Client: The target is an MTH865 family protein from Haloarchaeobius.

Target sequence: MDDDAVERELRAQLTAALESAEYPVADPFDLVPAIPGGPQTRFEVGEERYSAMELAVRLADYQSFPYESVDEVVDDVIAAMREEGLL

Starting nanobody: QVQLQESGGGLVQAGGSLRLSCAASGRTFSNLQFGWFRQAPGKEREFVAAVGPNGGRTYNADSVKGRFTISRDNAKNTVSLQMNSLKPEDTAVYYCAAILVRSSDSPNKGYWGQGTQVTVSS

Folding the sequences together gives this model.
């Protein structure tokens, strides 16, 4: 799977998981627990998988709450994952 | 700067109990969210439990529900994981993690501890 396809699939997974949160969200505990599968939900990134809560910790330095919409948080997660070399 | 130090790991027989502790040093903060993760050899790191900044909301992974309880003591700036009814599959290195929730317009900060070994013998 090429890099564009990996990012596209990840964006779809993140959007589906995070659209259930009540926006604006003020911190990770407003966001990660809103995921239907909870904090242990895993996201597929190519051949790797990451739990939602692990990503919340690893990407914390790149996230700036509050977020006003699902698109805003997903954009920041994607950018953070690129900076961390996870994409 | 926050540093996390786990303690309480060790060897225990199946069915036994252990209590892990995680002390946050550098600064004491009600703004920390805490979590426990674990990683067995050859496996992905797995979420175990989490507790929010005010100690109100907690979450547990399905594999440990009913057996493990996360709690926090804001006066001591520590978080604990009470592990009951331990099974051999709970054998892993357990890591404390924290997120320092910052004010608006500032990125949060994430921290990891060094890990403490828990071994459950059959």
């Amino acid at each position: 799977m090429d890099d564009d396809a990996v990012e596209r699939e990840l964006r779809a997974q993140l959007t589906a998981a995070l659209e259930s949160a009540e926006y604006p969200v003020a911190d990770p505990f407003d966001l990660v627990p809103a995921i239907p599968g909870g904090p242990q939900t895993r996201f597929e990134v190519g051949e790797e998988r990451y739990s939602a809560m692990e990503l919340a910790v690893r990407l914390a330095d790149y996230q700036s709450f509050p977020y006003e919409s699902v698109d805003e948080v997903v954009d920041d997660v994607i950018a953070a994952m690129r900076e961390e070399g996870l994409l | 700067q926050v540093q996390l130090q786990e303690s309480g790991g060790g060897l225990v027989q199946a069915g036994g109990s252990l209590r892990l502790s995680c002390a946050a040093s550098g600064r004491t903060f009600s703004n920390l969210q805490f979590g426990w993760f674990r990683q067995a050899p050859g496996k992905e790191r797995e979420f175990v439990a989490a507790v929010g900044p005010n100690g109100g909301r907690t979450y547990n992974a399905d594999s440990v529900k009913g057996r493990f309880t996360i709690s926090r003591d804001n006066a001591k700036n520590t978080v604990s994981l009470q592990m009951n009814s331990l099974k051999p599959e709970d054998t892993a290195v357990y890591y404390c993690a924290a997120i320092l929730v910052r004010s608006s317009d500032s990125p949060n900060k994430g921290y990891w501890g060094q890990g403490t070994q828990v071994t459950v013998s059959s």

Consultant: The structures and binding effects are computed, not measured, and may be mistaken.

Client: If you tried V101N, S104K and Y111Q in the binder, numbered sequentially along its chain, what would you anticipate?

Consultant: A large decline in predicted binding, so the start remains the running best. The original residues only graze the target: V101 at D27 and P28, S104 at F65 and P66, and Y111 at V57. The variant has no reliable modelled pose, so contacts cannot identify the culprit.

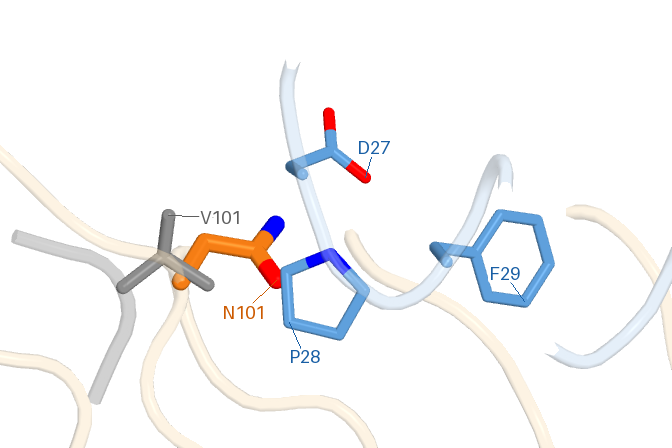
V101N near target D27, P28 and F29, with the old side chain gray, the new one orange and target residues blue. Dashes in these pictures mark polar contacts in a single prediction; the discussion ignores those that don't recur across predictions.

Client: Is the D105G variant going to bind the target worse?

Consultant: No, it is predicted to bind far better, and becomes the running best. The aspartate hardly touches target F65, whereas glycine forms a backbone-to-backbone hydrogen bond with it. Shedding a negative charge near this acidic target may let the CDR3 loop settle closer.

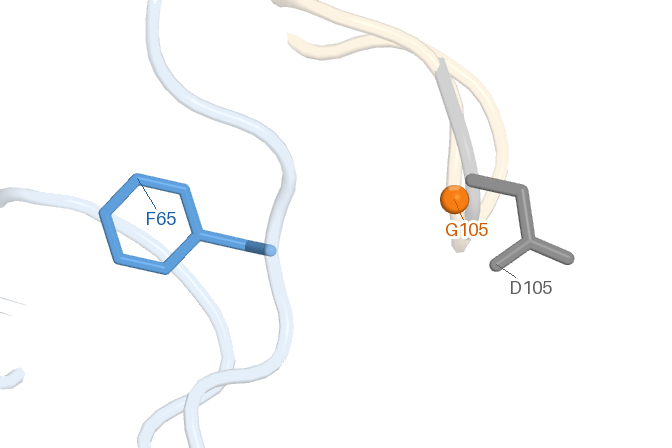
D105G beside target F65.

Client: What verdict would you give P53R?

Consultant: Very favourable; predicted binding rises sharply, and the change is kept. The proline in CDR2 has no steady target contact, while arginine forms a salt bridge with target D27. Its long, positive side chain plausibly extends the interface to that carboxylate.

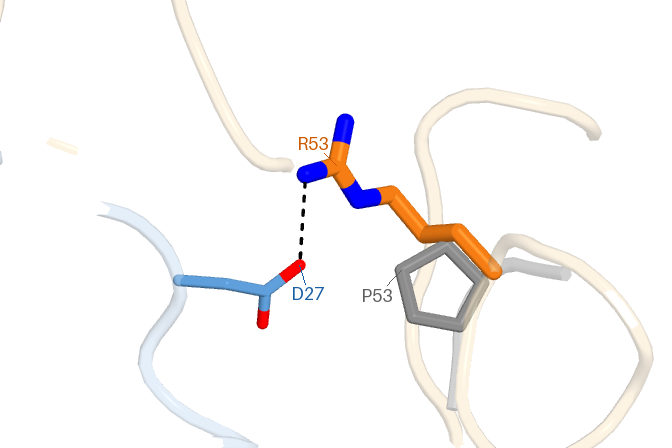
P53R beside target D27.

Client: Is complex formation favoured or disfavoured by Q33I, S104P and S106Y?

Consultant: Favoured in the prediction, so all three join the running best. Binder position 33 trades a hydrogen bond to target D27 for packing against P28 as well as F29, a nonpolar patch suited to isoleucine. Positions 104 and 106 stay peripheral. Elsewhere, binder A50 gains contact with target M53, while binder R45 loses its salt bridge to target E54. No single change can take the credit.

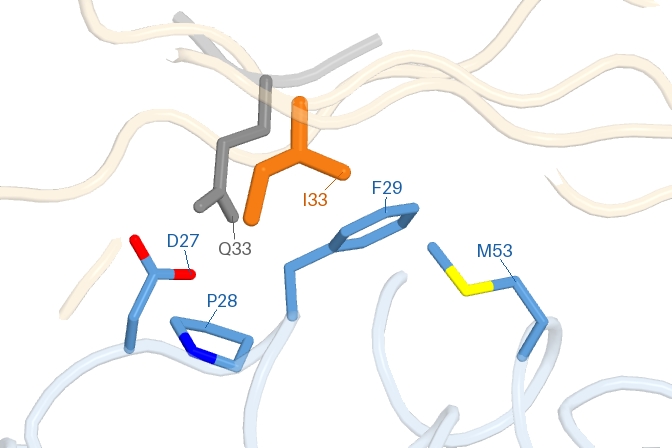
Q33I with target D27, P28, F29 and M53.

Client: Consider G52Y. Does it raise, lower or preserve binding?

Consultant: It lowers predicted binding greatly, so glycine stays. Tyrosine rests against target F29 and P33, where glycine only brushes F29. However, binder I33, Y59 and I99 lose their packing on target P28, F29 and A60, respectively. The ring probably crowds an already close fit.

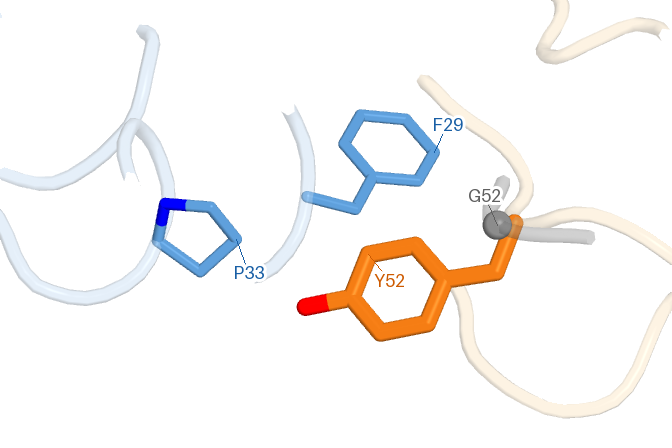
G52Y with target F29 and P33.

Client: What would you anticipate from V51T, G52L and Y106W together?

Consultant: A predicted decline, and none is kept. Threonine 51 has no steady contact and tryptophan 106 remains marginal. Leucine 52 reaches target F29 and P33, but binder Y59 loses both. That echoes the previous round and suggests that bulk at 52 displaces useful neighbours, though leucine is not tested alone.

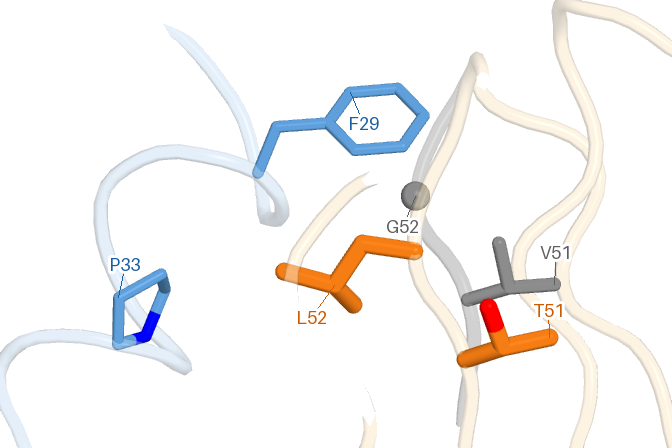
G52L and V51T with target F29 and P33.

Client: Will the variant with P104S, G105P and P107R bind worse?

Consultant: Yes, worse in the prediction, so the running best stands. Proline 105 has no amide hydrogen to donate, and the backbone bond with target F65 passes to serine 104. Arginine 107 lies against target D61, Y62 and Q63, but binder N108 loses its backbone bond with target A60. The loop's rearrangement may cost more than the new contacts repay.

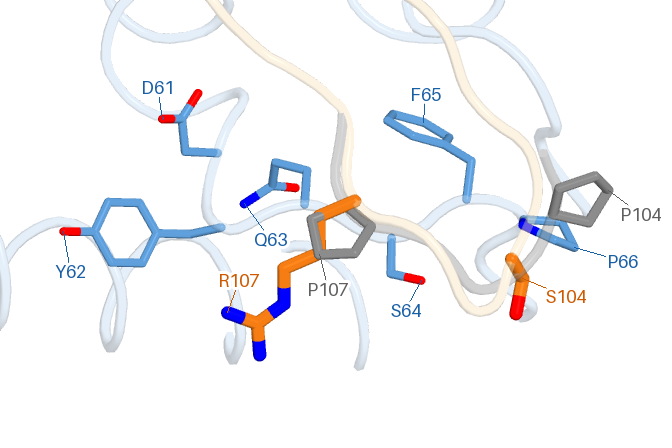
P107R and P104S along target residues D61 to P66.

Client: What is your verdict on R57K?

Consultant: Neutral; predicted binding is flat, and arginine stays. It packs against target F29, hydrogen-bonds to that residue's backbone and forms a salt bridge with target D30. Lysine merely skims F29. The contacts do not explain why losing so much matters so little.

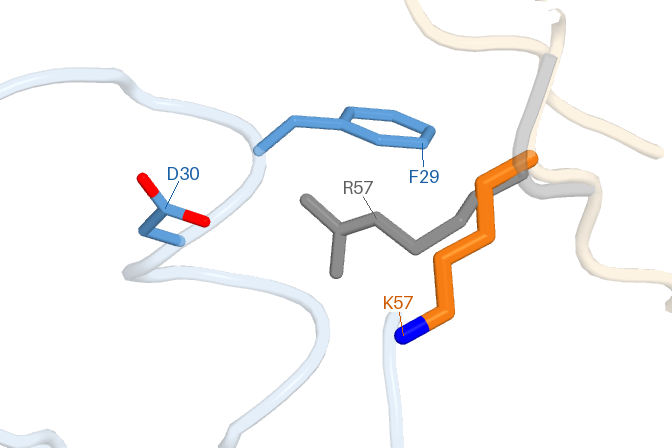
R57K with target F29 and D30.

Client: Does A50P favour or disfavour the complex?

Consultant: It is predicted to disfavour it strongly, and is dropped. Alanine fits against target F29 and M53, while proline keeps only F29. Binder R45, F47 and Y59 each lose a packing contact too. Proline restricts the backbone and may distort the strand supporting this face of the nanobody.

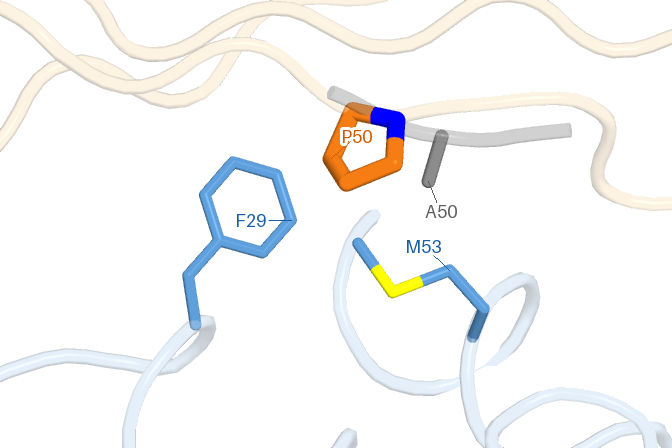
A50P with target F29 and M53.

Client: Take Y59E. Does it raise, lower or preserve binding?

Consultant: It preserves predicted binding, and the running best keeps tyrosine. Glutamate lies against the same target residues, F29, P33 and P39, and binder R45 regains its salt bridge with target E54. An aromatic ring seems dispensable here.

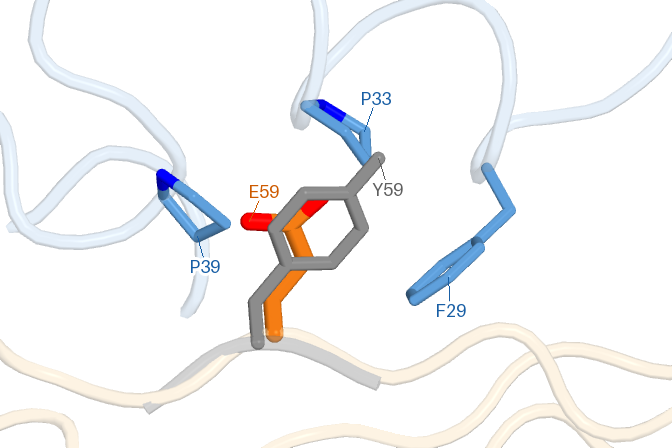
Y59E with target F29, P33 and P39.

Client: If you tried V51Y, G105V and G110K, what would you expect?

Consultant: A steep decline in predicted binding, so all are discarded. In the running best, V51 grazes target F29, while the backbones of G105 and G110 bond to target F65 and D61. The variant cannot be placed with confidence. Replacing glycines might strain the loop, but the cause is unresolved.

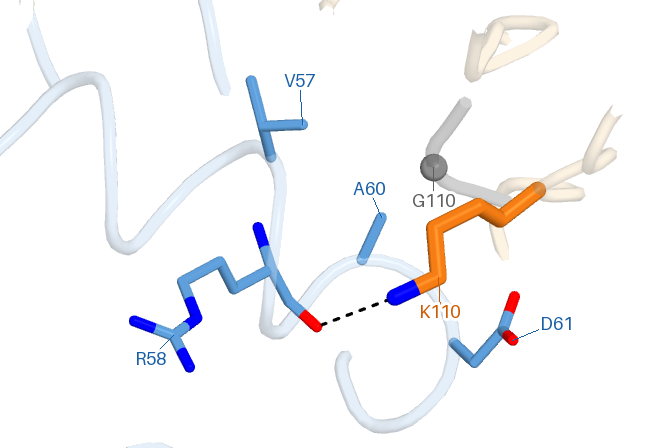
G110K with target V57, R58, A60 and D61.

Client: Is a variant carrying I99R, Y106N and N108D going to bind worse?

Consultant: Yes, far worse by prediction, and it is set aside. Isoleucine 99 covers target A56, V57 and A60. Arginine finds hydrogen bonds to target A56 and Q63 but gives up V57, as does binder F37. Positions 106 and 108 keep their contacts. Putting a charge on this nonpolar helix face is a plausible cause, though not an isolated one.

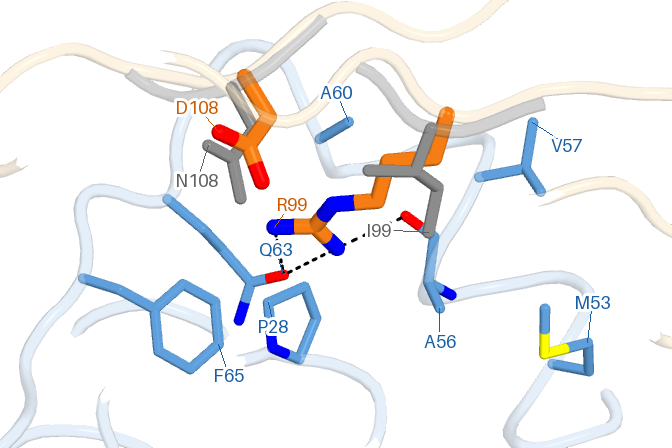
I99R and N108D with target P28, A56, V57, A60 and Q63.

Client: How would you judge Y106R?

Consultant: Neutral; expected binding is level, and tyrosine stays. Either residue only brushes target S64 and Q63, so the added positive charge apparently finds no partner at this edge of the interface.

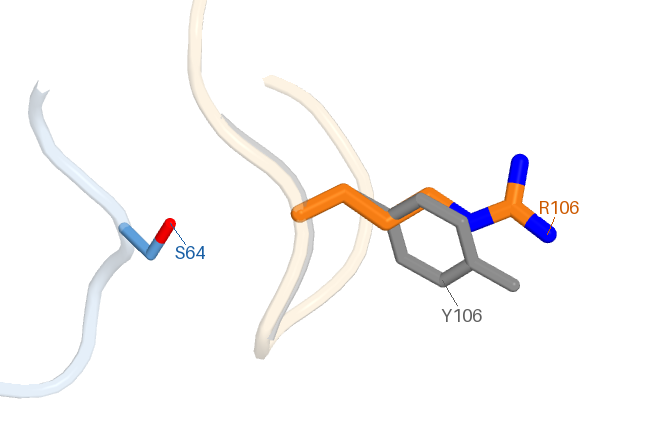
Y106R beside target S64.

Client: Is complex formation favoured or disfavoured by N108L?

Consultant: Neither, according to the prediction, so asparagine remains. Both residues make backbone-to-backbone bonds with target A60 and Q63, which probably explains the tolerance. Leucine adds packing against target P28, Q63 and F65, but binder I99 loses contact with A60, perhaps offsetting the gain.

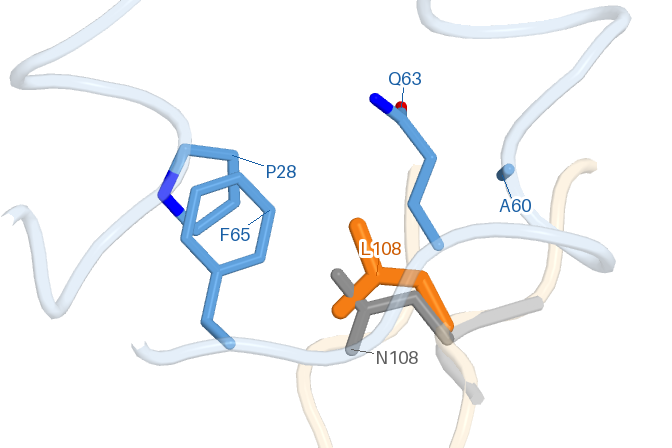
N108L with target P28, A60, Q63 and F65.

Client: Consider P107G. Does binding rise, fall or hold?

Consultant: Predicted binding falls, so proline is retained. Neither residue touches the target much, yet with glycine, binder N108 loses its backbone bond to target Q63 and binder I99 slips off target A60. Proline's rigidity may hold these neighbours in place.

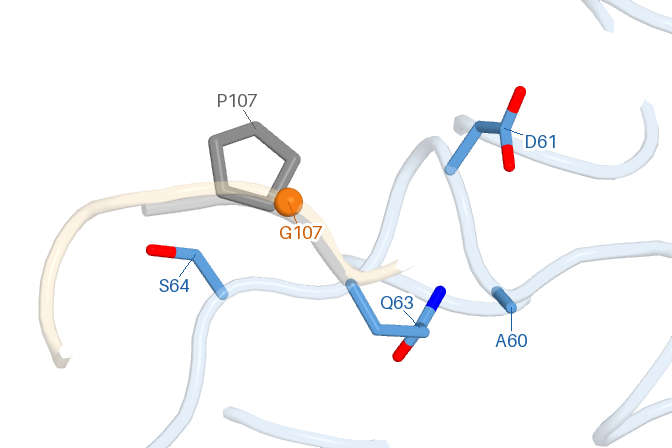
P107G with target A60, D61, Q63 and S64.

Client: What outcome would you anticipate for I99V?

Consultant: A decline in modelled binding, and isoleucine stays. Valine, one carbon smaller, still meets target V57 and A60 but no longer reaches A56. Being nonpolar seems insufficient; the side chain must also fill the space along the helix.

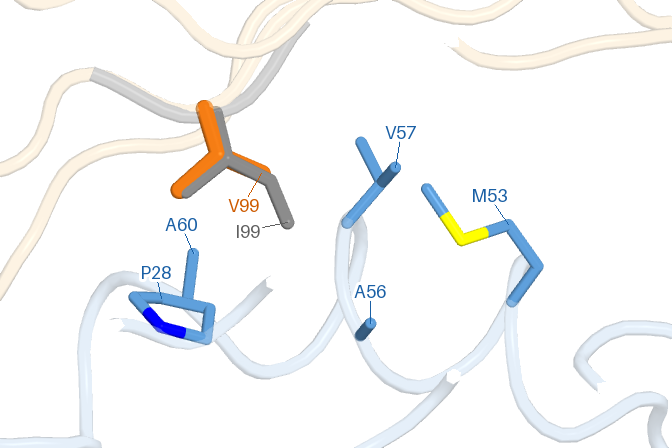
I99V with target A56, V57 and A60.

Client: Would R57M, G105W and K109H together bind worse?

Consultant: Yes, that is the prediction, and none is adopted. Methionine 57 keeps its packing on target F29 but loses the hydrogen bond and the D30 salt bridge. Histidine 109 replaces a salt bridge to target D61 with a hydrogen bond. Tryptophan 105 retains the backbone bond with target F65 and adds contact with P66. Weaker charge pairing may contribute, although R57K loses the D30 bridge without evident cost.

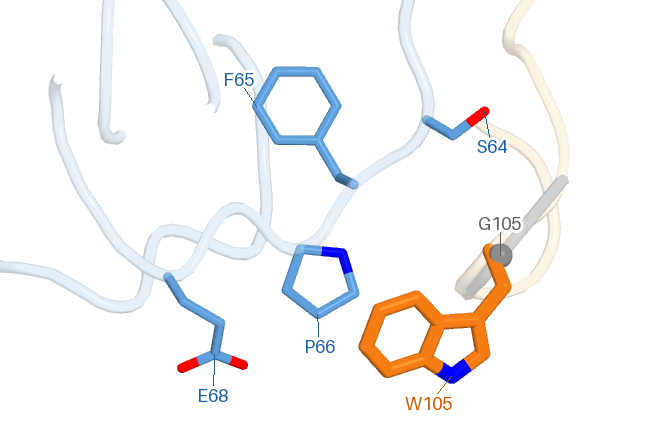
G105W with target S64, F65, P66 and E68.

Client: What verdict would you give I33Y, A50L and I99L?

Consultant: Very unfavourable; predicted binding drops sharply, leaving the running best unchanged. Tyrosine 33 and leucine 50 keep their packing partners, and the tyrosine adds a hydrogen bond to target D27. Leucine 99 shifts from target A56 and V57 toward P28. Binder F37 also loses target V57, and binder G110 its bond to target D61. The new shapes together may unseat the binder from the helix.

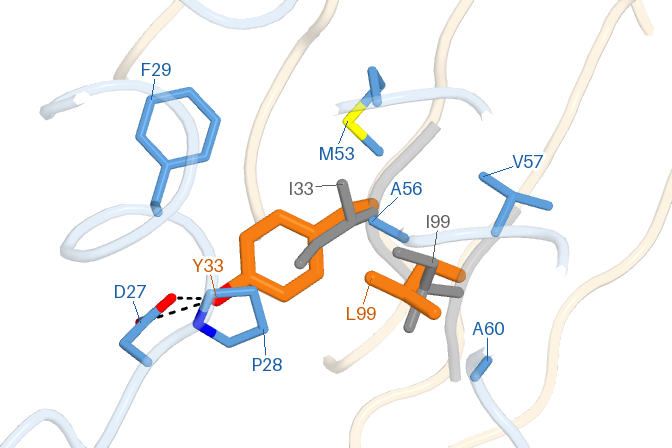
I99L and I33Y with target D27, P28, F29, A56, V57 and A60.

Client: Does G105N favour or disfavour complex formation?

Consultant: Neither; predicted binding is about equal, and glycine stays. Asparagine keeps the backbone bond with target F65. Since it resembles the original aspartate in size but is neutral, the earlier gain probably owes more to removing charge than to glycine's smallness.

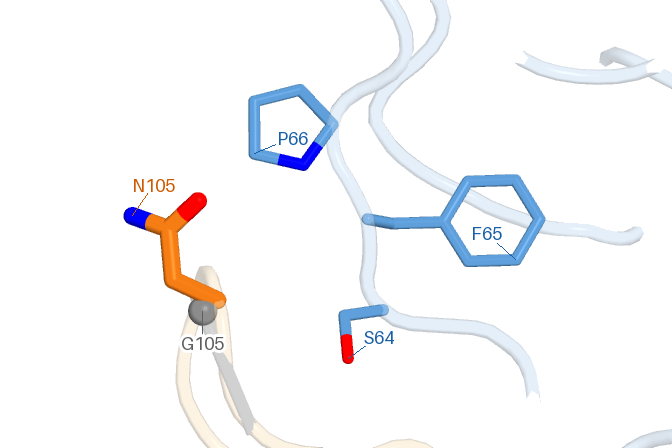
G105N with target S64, F65 and P66.

Client: Which design comes out best overall?

Consultant: The one carrying Q33I, P53R, S104P, D105G and S106Y. It is predicted to bind far better than the start, with a confidently modelled interface.

Final sequence: QVQLQESGGGLVQAGGSLRLSCAASGRTFSNLIFGWFRQAPGKEREFVAAVGRNGGRTYNADSVKGRFTISRDNAKNTVSLQMNSLKPEDTAVYYCAAILVRSPGYPNKGYWGQGTQVTVSS

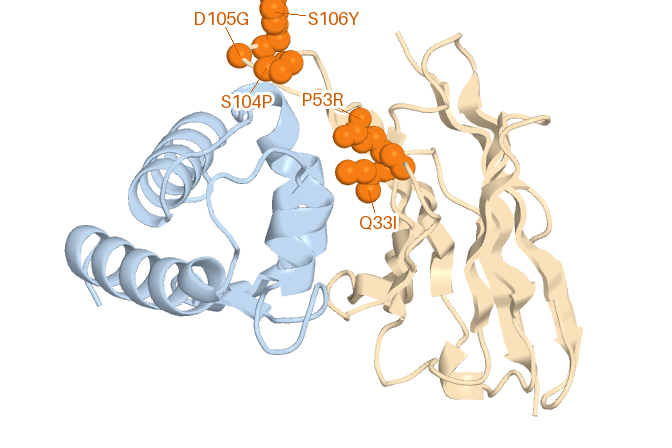
The whole final complex, with the target pale blue, the binder pale orange and side chains that differ from the start as orange spheres.

Client: So what does this target want from a binder?

Consultant: The predictions favour a snug nonpolar centre. Binder F37, F47, A97, I99 and W112 cover the target helix from M53 to A60, with isoleucine the best residue tried at 99. Binder I33 and a small A50 meet the patch around target F29, and glycine at 52 seems to leave them and their neighbours room.

Around that centre, they favour positive charge where it has an acidic partner, most clearly binder R53 with target D27, and possibly binder K109 with target D61. In CDR3, they favour backbone bonds from 105, 108 and 110 to the target's A60 to F65 stretch, with neutral glycine or asparagine at 105 and proline at 107. Binder positions 57, 59, 106 and 108 each tolerate the single change tried.

The predictions argue against bulk at 52, proline at 50, aspartate at 105, glycine at 107 and a shorter side chain at 99. Extra contacts tend not to help when they displace existing ones.